User: How does this starting nanobody sit on its target, the Escherichia two-component-system connector protein AriR?

Target: MSMQSQGMNFEMNLYAYLNKYDSRLSEEKLAIDKAVRDLYLYNEHVDNKSIILKLLSFLSSADDIVEKDIIRNALEVVLIFTLDDI

Nanobody: QVQLVESGGGVVQPGRSLRLSCAASGFTSSSYAMGWYRQAPGKQRELVASISSSGSLTNYADSVKGRFTISRDNSKNTMYLQMNSLKPEDTAVYYCAKVDIKDDDGLGLYWGQGTQVTVSS

This is the structural model for those sequences.
């Protein structure tokens, strides 16, 4: 994987996977969308690590058990592409 | 203390099958992603397959799709890789990996010691 294209390739590959499983992962995709949107809002780089860190932040602030489960599932979607990058 | 122990490697002829196992001990949570990596001599370690904590989501490298199947049995804390139609280019040391996800603390990554798979005529 090229150093200069890692973040762009990751985002594209992640969303290709999410779109393939759209009906099963709709709430998880929304959580990932929020993480990506936050990163863009604060002019932060979007890659596997930054998305994971944002989702962990959402998990730590969530009070509802259903919301926590959705965020954990979203984290796992990201992680199954990126075990070697953490 | 988390330990991962791979088994099932060996020397086989092309076209044959092997099943790798990764037994996890010292931590019994079934809520974490796991995966198989491989490293051939002189090459970088590459992801082969990964699986979510429930087993419902999987990912595969293009080079193994349709030939390899990842699975897990959470009652035994064991992950498997069924490797069918093996080719000489599958020759590598295969490693299992496990990621812990904590509510507040981020991630812990654990690796096994590896098991050798050699495919040669």
């Amino acid at each position: 994987m090229s150093m200069q294209s890692q973040g762009m390739n990751f985002e594209m590959n992640l969303y290709a996977y999410l779109n393939k499983y759209d009906s099963r992962l709709s709430e998880e995709k929304l959580a990932i969308d929020k993480a990506v949107r936050d990163l863009y809002l604060y002019n932060e780089h979007v890659d596997n690590k930054s998305i994971i860190l944002k989702l962990l932040s959402f998990l730590s602030s969530a009070d509802d058990i259903v919301e926590k489960d959705i965020i954990r599932n979203a984290l796992e979607v990201v992680l199954i592409f990126t075990l070697d990058d953490i | 203390q988390v330990q991962l122990v791979e088994s099932g490697g060996g020397v086989v002829q092309p076209g044959r099958s092997l099943r790798l196992s990764c037994a996890a001990s010292g931590f019994t949570s079934s809520s974490y992603a796991m995966g198989w990596y491989r490293q051939a001599p002189g090459k970088q370690r590459e992801l082969v397959a990964s699986i979510s904590s429930s087993g419902s989501l999987t990912n595969y490298a293009d080079s193994v799709k349709g030939r390899f199947t990842i699975s897990r049995d959470n009652s035994k804390n064991t992950m498997y890789l069924q490797m069918n139609s093996l080719k000489p280019e599958d020759t590598a040391v295969y490693y299992c990996a496990k990621v812990d996800i904590k509510d507040d603390d981020g991630l812990g990554l654990y690796w096994g010691q590896g098991t050798q798979v050699t495919v040669s005529s």

Expert: With each chain numbered sequentially, CDR2 lies against target L25, I80 and F81 and hydrogen-bonds to Y17, R24, E76 and I80. CDR3 covers target L75, L79 and I86 and forms a salt bridge with R72. All structures and binding effects here are computed predictions rather than measurements.

User: Binder L57 rests against target L25 and I80, while G106 grazes target L56. What does L57→I/G106→N do?

Expert: Predicted binding is reduced. The mutant has no reliable pose, so contacts cannot explain the loss.

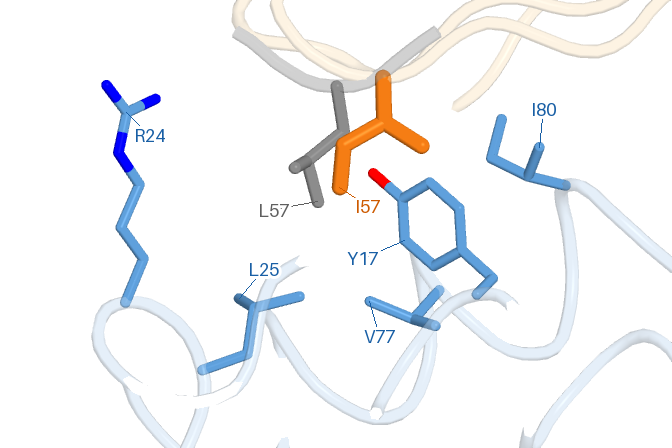
L57→I near target L25 and I80, with the old side chain gray, the new one orange and target residues blue. Only one of the repeated predictions is pictured each time, with dashes for its possible hydrogen bonds; the text counts only contacts that most of the models share.

User: And G35→M/S50→V? Binder G35 has no lasting contact, while S50 touches target I80 and hydrogen-bonds to its backbone.

Expert: This mutant ranks lower, and its placement is uncertain. Losing the serine hydroxyl may matter, but so may the added bulk of methionine.

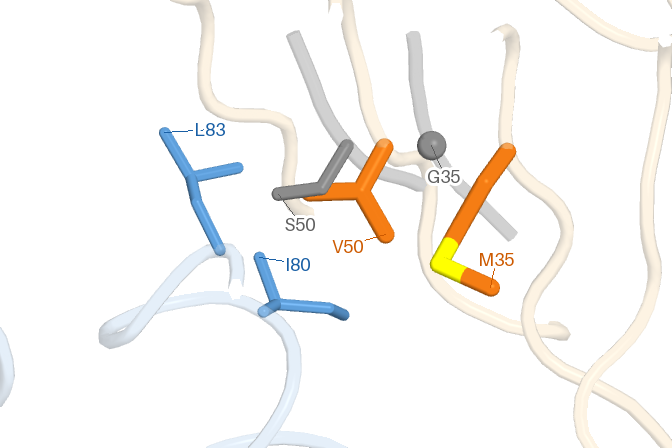
G35→M/S50→V with target I80 and L83.

User: What about L57→H/G106→H, replacing the leucine beside target L25 and I80 and the glycine near target L56?

Expert: It is far less likely to bind, by the model, and finds no dependable pose. Polar histidine may suit these hydrophobic neighbours poorly, though neither mutation is isolated.

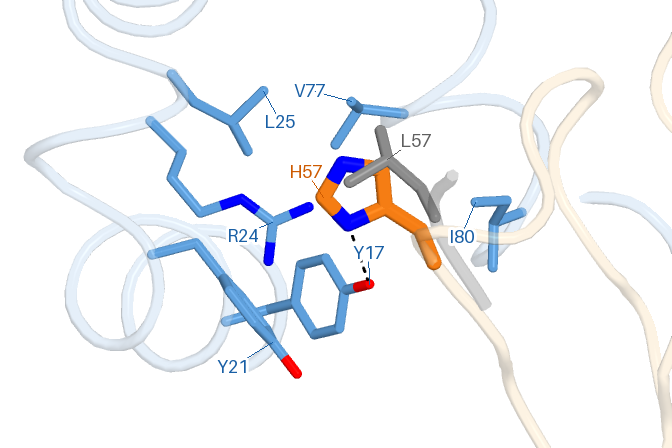
L57→H among target Y21, L25 and I80.

User: Binder S50 bonds to target I80, and the backbone of T58 to target Y17. How does S50→F/T58→Q fare?

Expert: Predicted binding falls sharply, with no trustworthy pose. Phenylalanine may crowd target I80 while removing a hydrogen bond, but glutamine could contribute too.

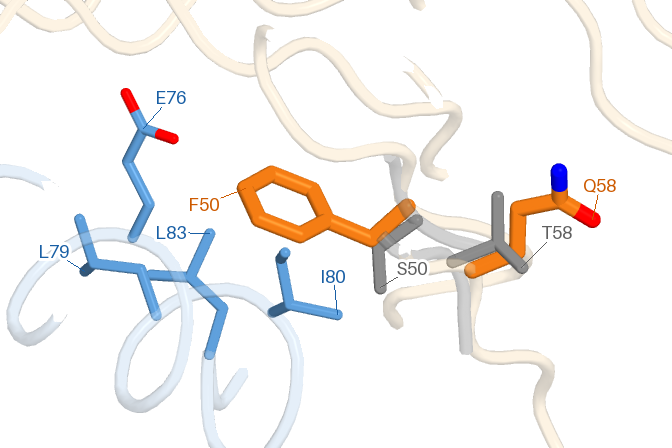
S50→F/T58→Q with target L79, I80 and L83.

User: Neither A97 nor D105 in CDR3 touches the target consistently. What happens with A97→L/D105→N?

Expert: The modelled interaction gets stronger, making this the new baseline. L97 brushes target L83 and I86, while N105 has no steady partner. Binder L47, S50 and L57 gain contacts with target D84, L83 and Y21 respectively, although V99 leaves target I86. Leucine may help seat its neighbours, or removing a negative charge may help near this acidic target.

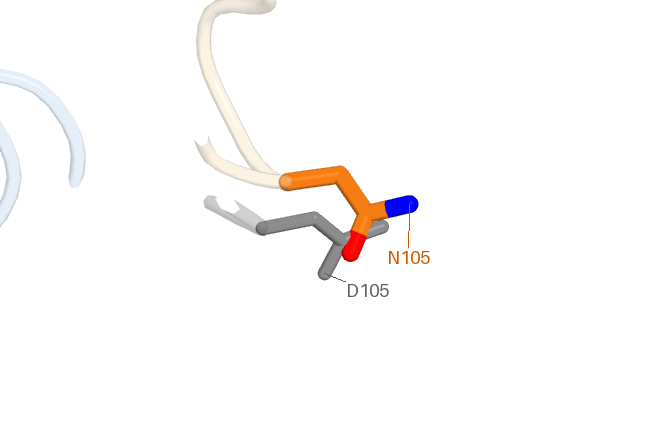
D105→N, with no target residue close enough to draw.

User: Binder V99 now leans on target L79. What about V99→I?

Expert: It is expected to reduce affinity. I99 meets target I86 instead of L79, and binder N59 gains contact with target I80. Giving up L79 may cost more than these gains return.

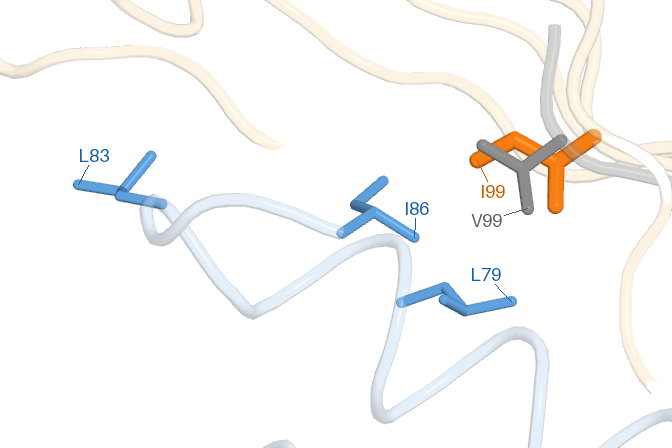
V99→I beside target L79, L83 and I86.

User: And L57→I alone, where the baseline leucine touches target Y21, L25 and I80?

Expert: The modelled interaction gets weaker. I57 keeps target I80 but trades Y21 and L25 for Y17, and binder T58 loses its backbone bond to Y17. Branching closer to the backbone probably fits this stretch of CDR2 less well.

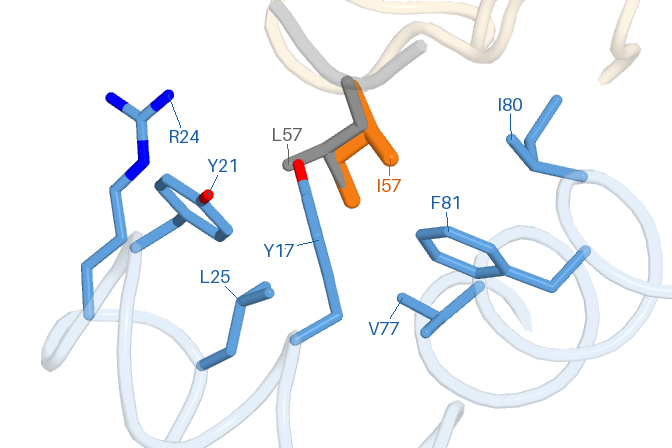
L57→I among target Y17, Y21, L25 and I80.

User: Binder L97 only skims target L83 and I86. What does L97→I do?

Expert: Predicted binding is improved, and I97 joins the baseline. It settles against target L83, as does binder V99, while framework Y37 gains a hydrogen bond to target D84. Some contacts go, including binder L47 with target D84 and S50 with target L83. Since the two side chains are the same size, shape is the likely reason.

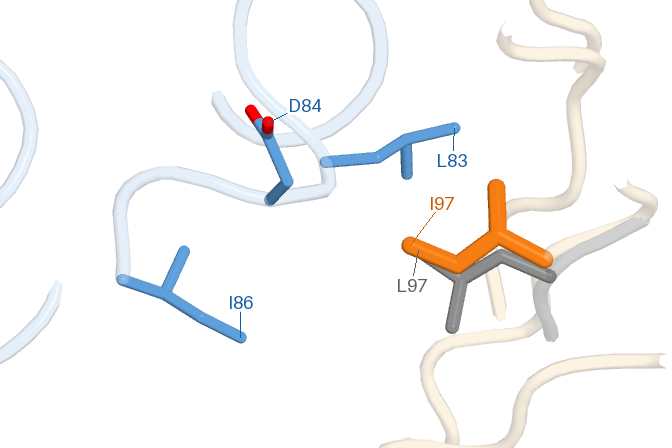
L97→I beside target L83, D84 and I86.

User: In CDR1, Y32 hydrogen-bonds through its backbone to target E76. How about Y32→L?

Expert: Predicted binding is essentially unchanged, so the baseline keeps tyrosine. L32 lies against target E76 and L79, and binder A33 supplies a backbone bond to E76. However, binder I101 leaves target L75 and L79, and S31 stops resting against target R72. The gains and losses seem to cancel.

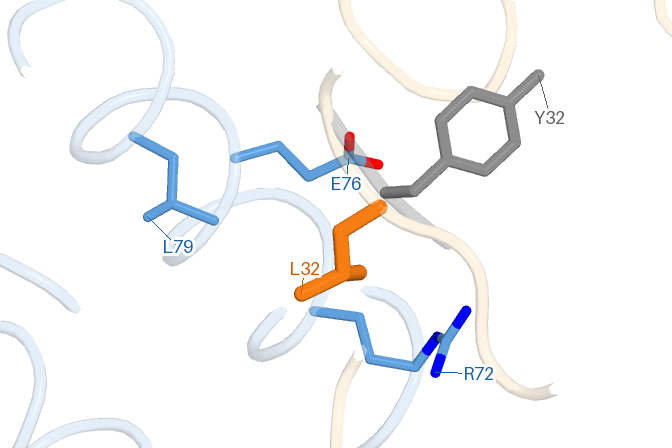
Y32→L near target R72, E76 and L79.

User: Binder S31 touches target R72 and bonds to E76, L57 meets target L25, and G106 grazes target L56. What about S31→K/L57→W/G106→V?

Expert: The mutant ranks far lower. K31 stays against target R72 but bonds to N73 instead, W57 spreads across target L25, N73 and V77, and V106 remains peripheral. Binder Y32 also loses its bond to target E76. Looser anchoring at E76 and lysine beside a positive arginine are plausible causes, though no mutation is isolated.

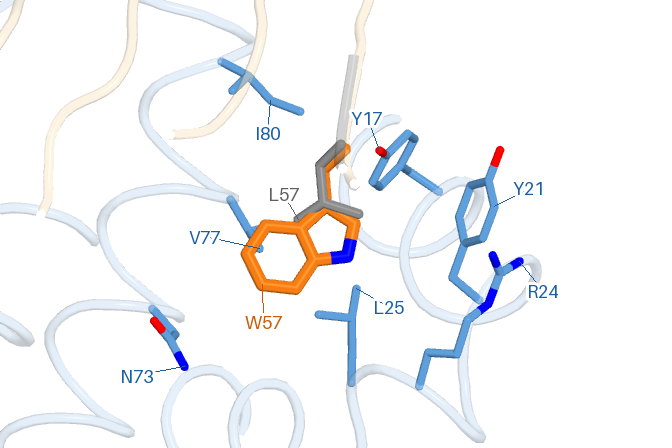
L57→W among target L25, N73 and V77.

User: Binder S53 bonds to target E76 through both backbone and side chain, while N59 lies against target I80 and F81. What follows from S53→F/N59→Y?

Expert: The pair is expected to reduce affinity greatly. F53 retains only the backbone bond, while Y59 keeps the same neighbours. The missing serine hydroxyl, a good carboxylate partner, may be responsible, although either ring could also cause crowding.

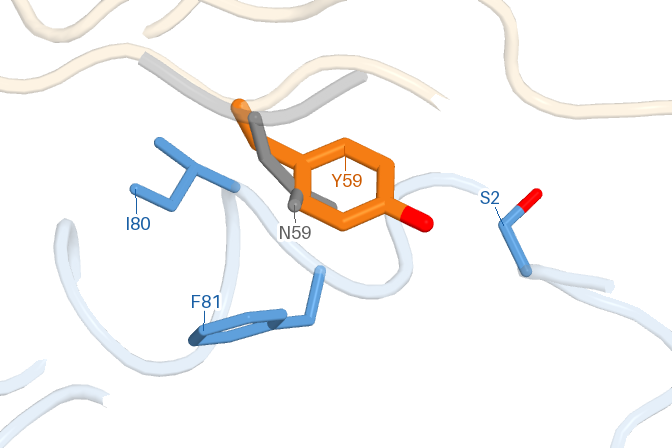
N59→Y beside target I80 and F81.

User: Binder L107 sits against target L56 and I86. And L107→D?

Expert: By the model, binding becomes much less likely, and no convincing pose emerges. Aspartate probably pays heavily for placing a charge between hydrophobic side chains.

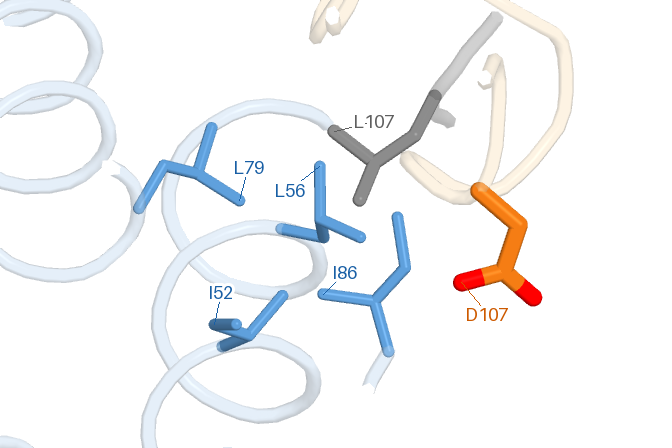
L107→D laid onto the baseline pose, with target I52, L56, L79 and I86.

User: What about S56→P/T58→S/I97→E? Binder S56 brushes target R24, the T58 backbone bonds to target Y17, and I97 rests on target L83.

Expert: The modelled interaction gets much weaker. P56 and S58 preserve their predecessors' contacts, but E97 scarcely reaches L83. Binder Y37 and Y32 lose their bonds to target D84 and E76, respectively. A carboxylate beside hydrophobic L83 and acidic D84 is a likely culprit, though proline might also strain CDR2.

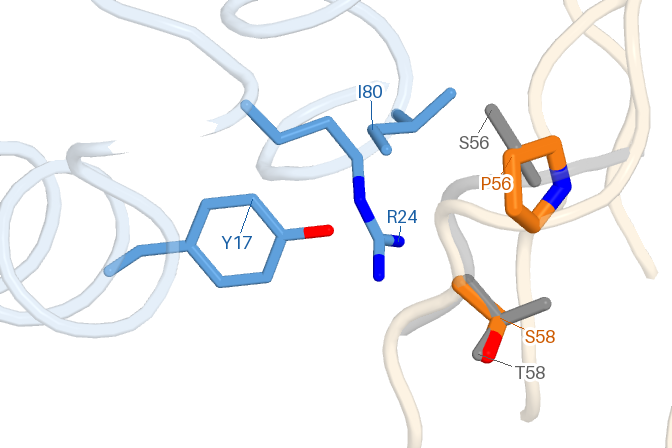
S56→P/T58→S with target Y17, R24 and I80.

User: The backbone of binder Y32 bonds to target E76, V99 touches target L79, L83 and I86, and K102 skims target L59. How does Y32→L/V99→I/K102→D fare?

Expert: It is expected to enhance affinity and becomes the baseline. L32 meets target E76 and L79, I99 keeps valine's partners, and D102 has no lasting contact. Binder A33 and S52 engage target E76, and N105 reaches target L59, while I101 leaves target L75.

Alone, Y32→L is neutral and V99→I ranks lower on an earlier baseline, where it loses L79. The gain could therefore come from K102→D or from the residues fitting better together.

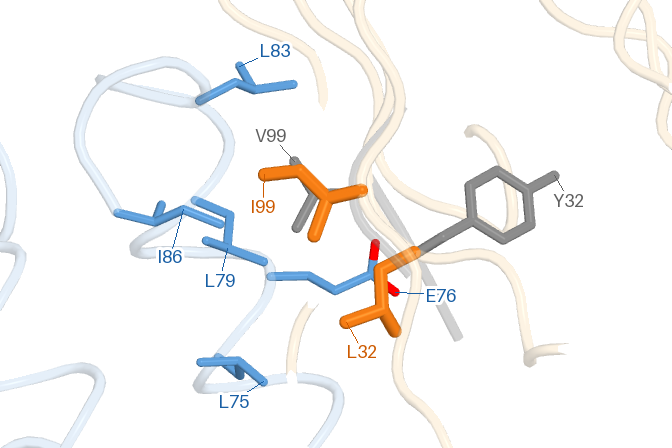
Y32→L/V99→I with target E76, L79, L83 and I86.

User: Now the backbone of binder S56 bonds to target R24, while N59 touches target I80 and F81 and bonds to the I80 backbone. What does S56→W/N59→I do?

Expert: Predicted binding is greatly reduced. W56 lies against target L25 and I59 against target I80 and F81, but neither keeps its hydrogen bond. Target D84 also loses a hydrogen bond from binder Y37 and a salt bridge from R45. Extra hydrophobic surface apparently cannot replace these polar links.

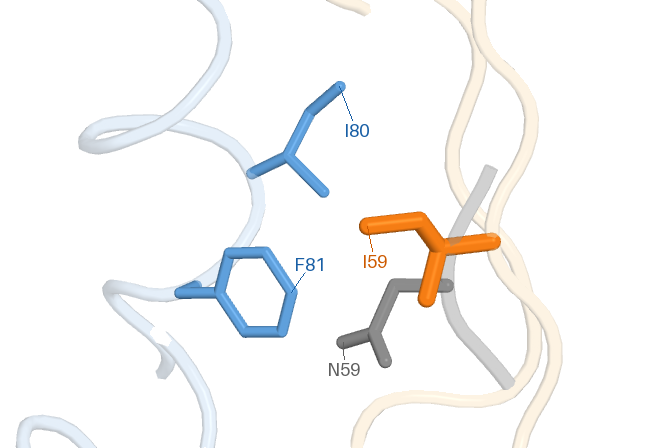
N59→I beside target I80 and F81.

User: Binder S50 bonds to the target I80 backbone, N105 touches target L59 and bonds to S60, and L109 meets target D84 and I86. And S50→K/N105→H/L109→H?

Expert: This ranks far lower, and the pose shifts. K50 bonds instead to the backbone of target L79 and T82, H105 loses steady contact, and H109 only grazes target I86. Binder A33 lets go of target E76, and Y37 trades the target L83 and D84 backbone for D85. The long lysine may displace the binder, but the histidines could share the blame.

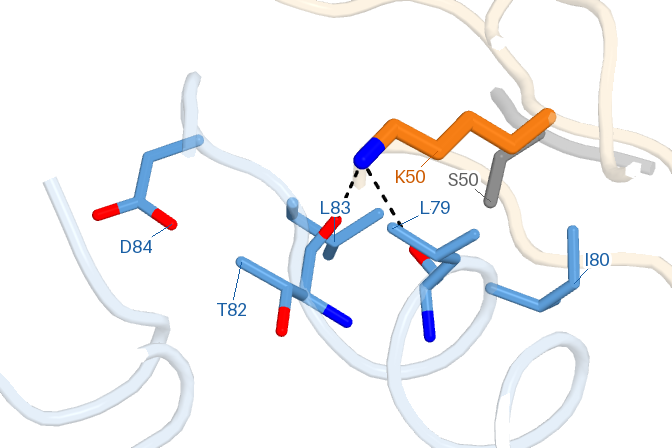
S50→K among target L79, I80 and T82.

User: Which design comes out best overall?

Expert: The one carrying Y32→L/A97→I/V99→I/K102→D/D105→N, which ranks far higher than the start and has a confidently predicted interface.

Final design: QVQLVESGGGVVQPGRSLRLSCAASGFTSSSLAMGWYRQAPGKQRELVASISSSGSLTNYADSVKGRFTISRDNSKNTMYLQMNSLKPEDTAVYYCIKIDIDDDNGLGLYWGQGTQVTVSS

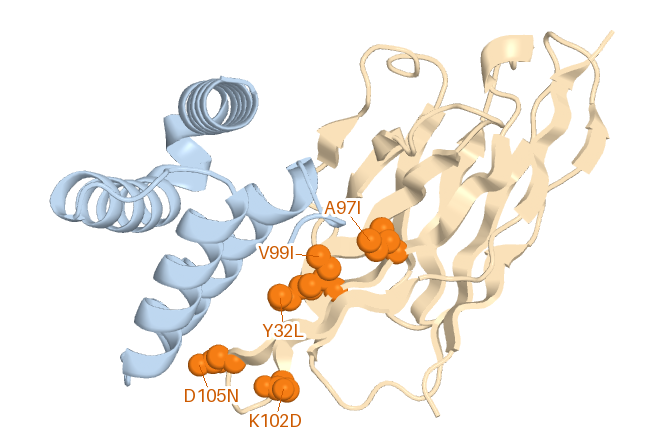
The whole final complex, with the target pale blue, the binder pale orange and side chains that differ from the start as orange spheres.

User: What does this target want from a binder?

Expert: The predictions favor aliphatic side chains at binder positions 97, 99 and 107, covering target L56, L79, L83 and I86. Shape matters, with isoleucine preferred at 97, leucine at 57 against target L25, and the choice at 99 apparently depending on context.

They also favor compact polar residues in CDR2, with S50 and N59 bonding to the target I80 backbone and S53 to target E76. Framework Y37 and R45 hold target D84, while the backbones of binder A33, S56 and T58 anchor target E76, R24 and Y17.

Avoid a negative charge at binder 107. On the less direct evidence of combined mutations, also avoid one at 97, bulky replacements at 50, 53 and 59, and changes that loosen the bonds to target E76 or D84.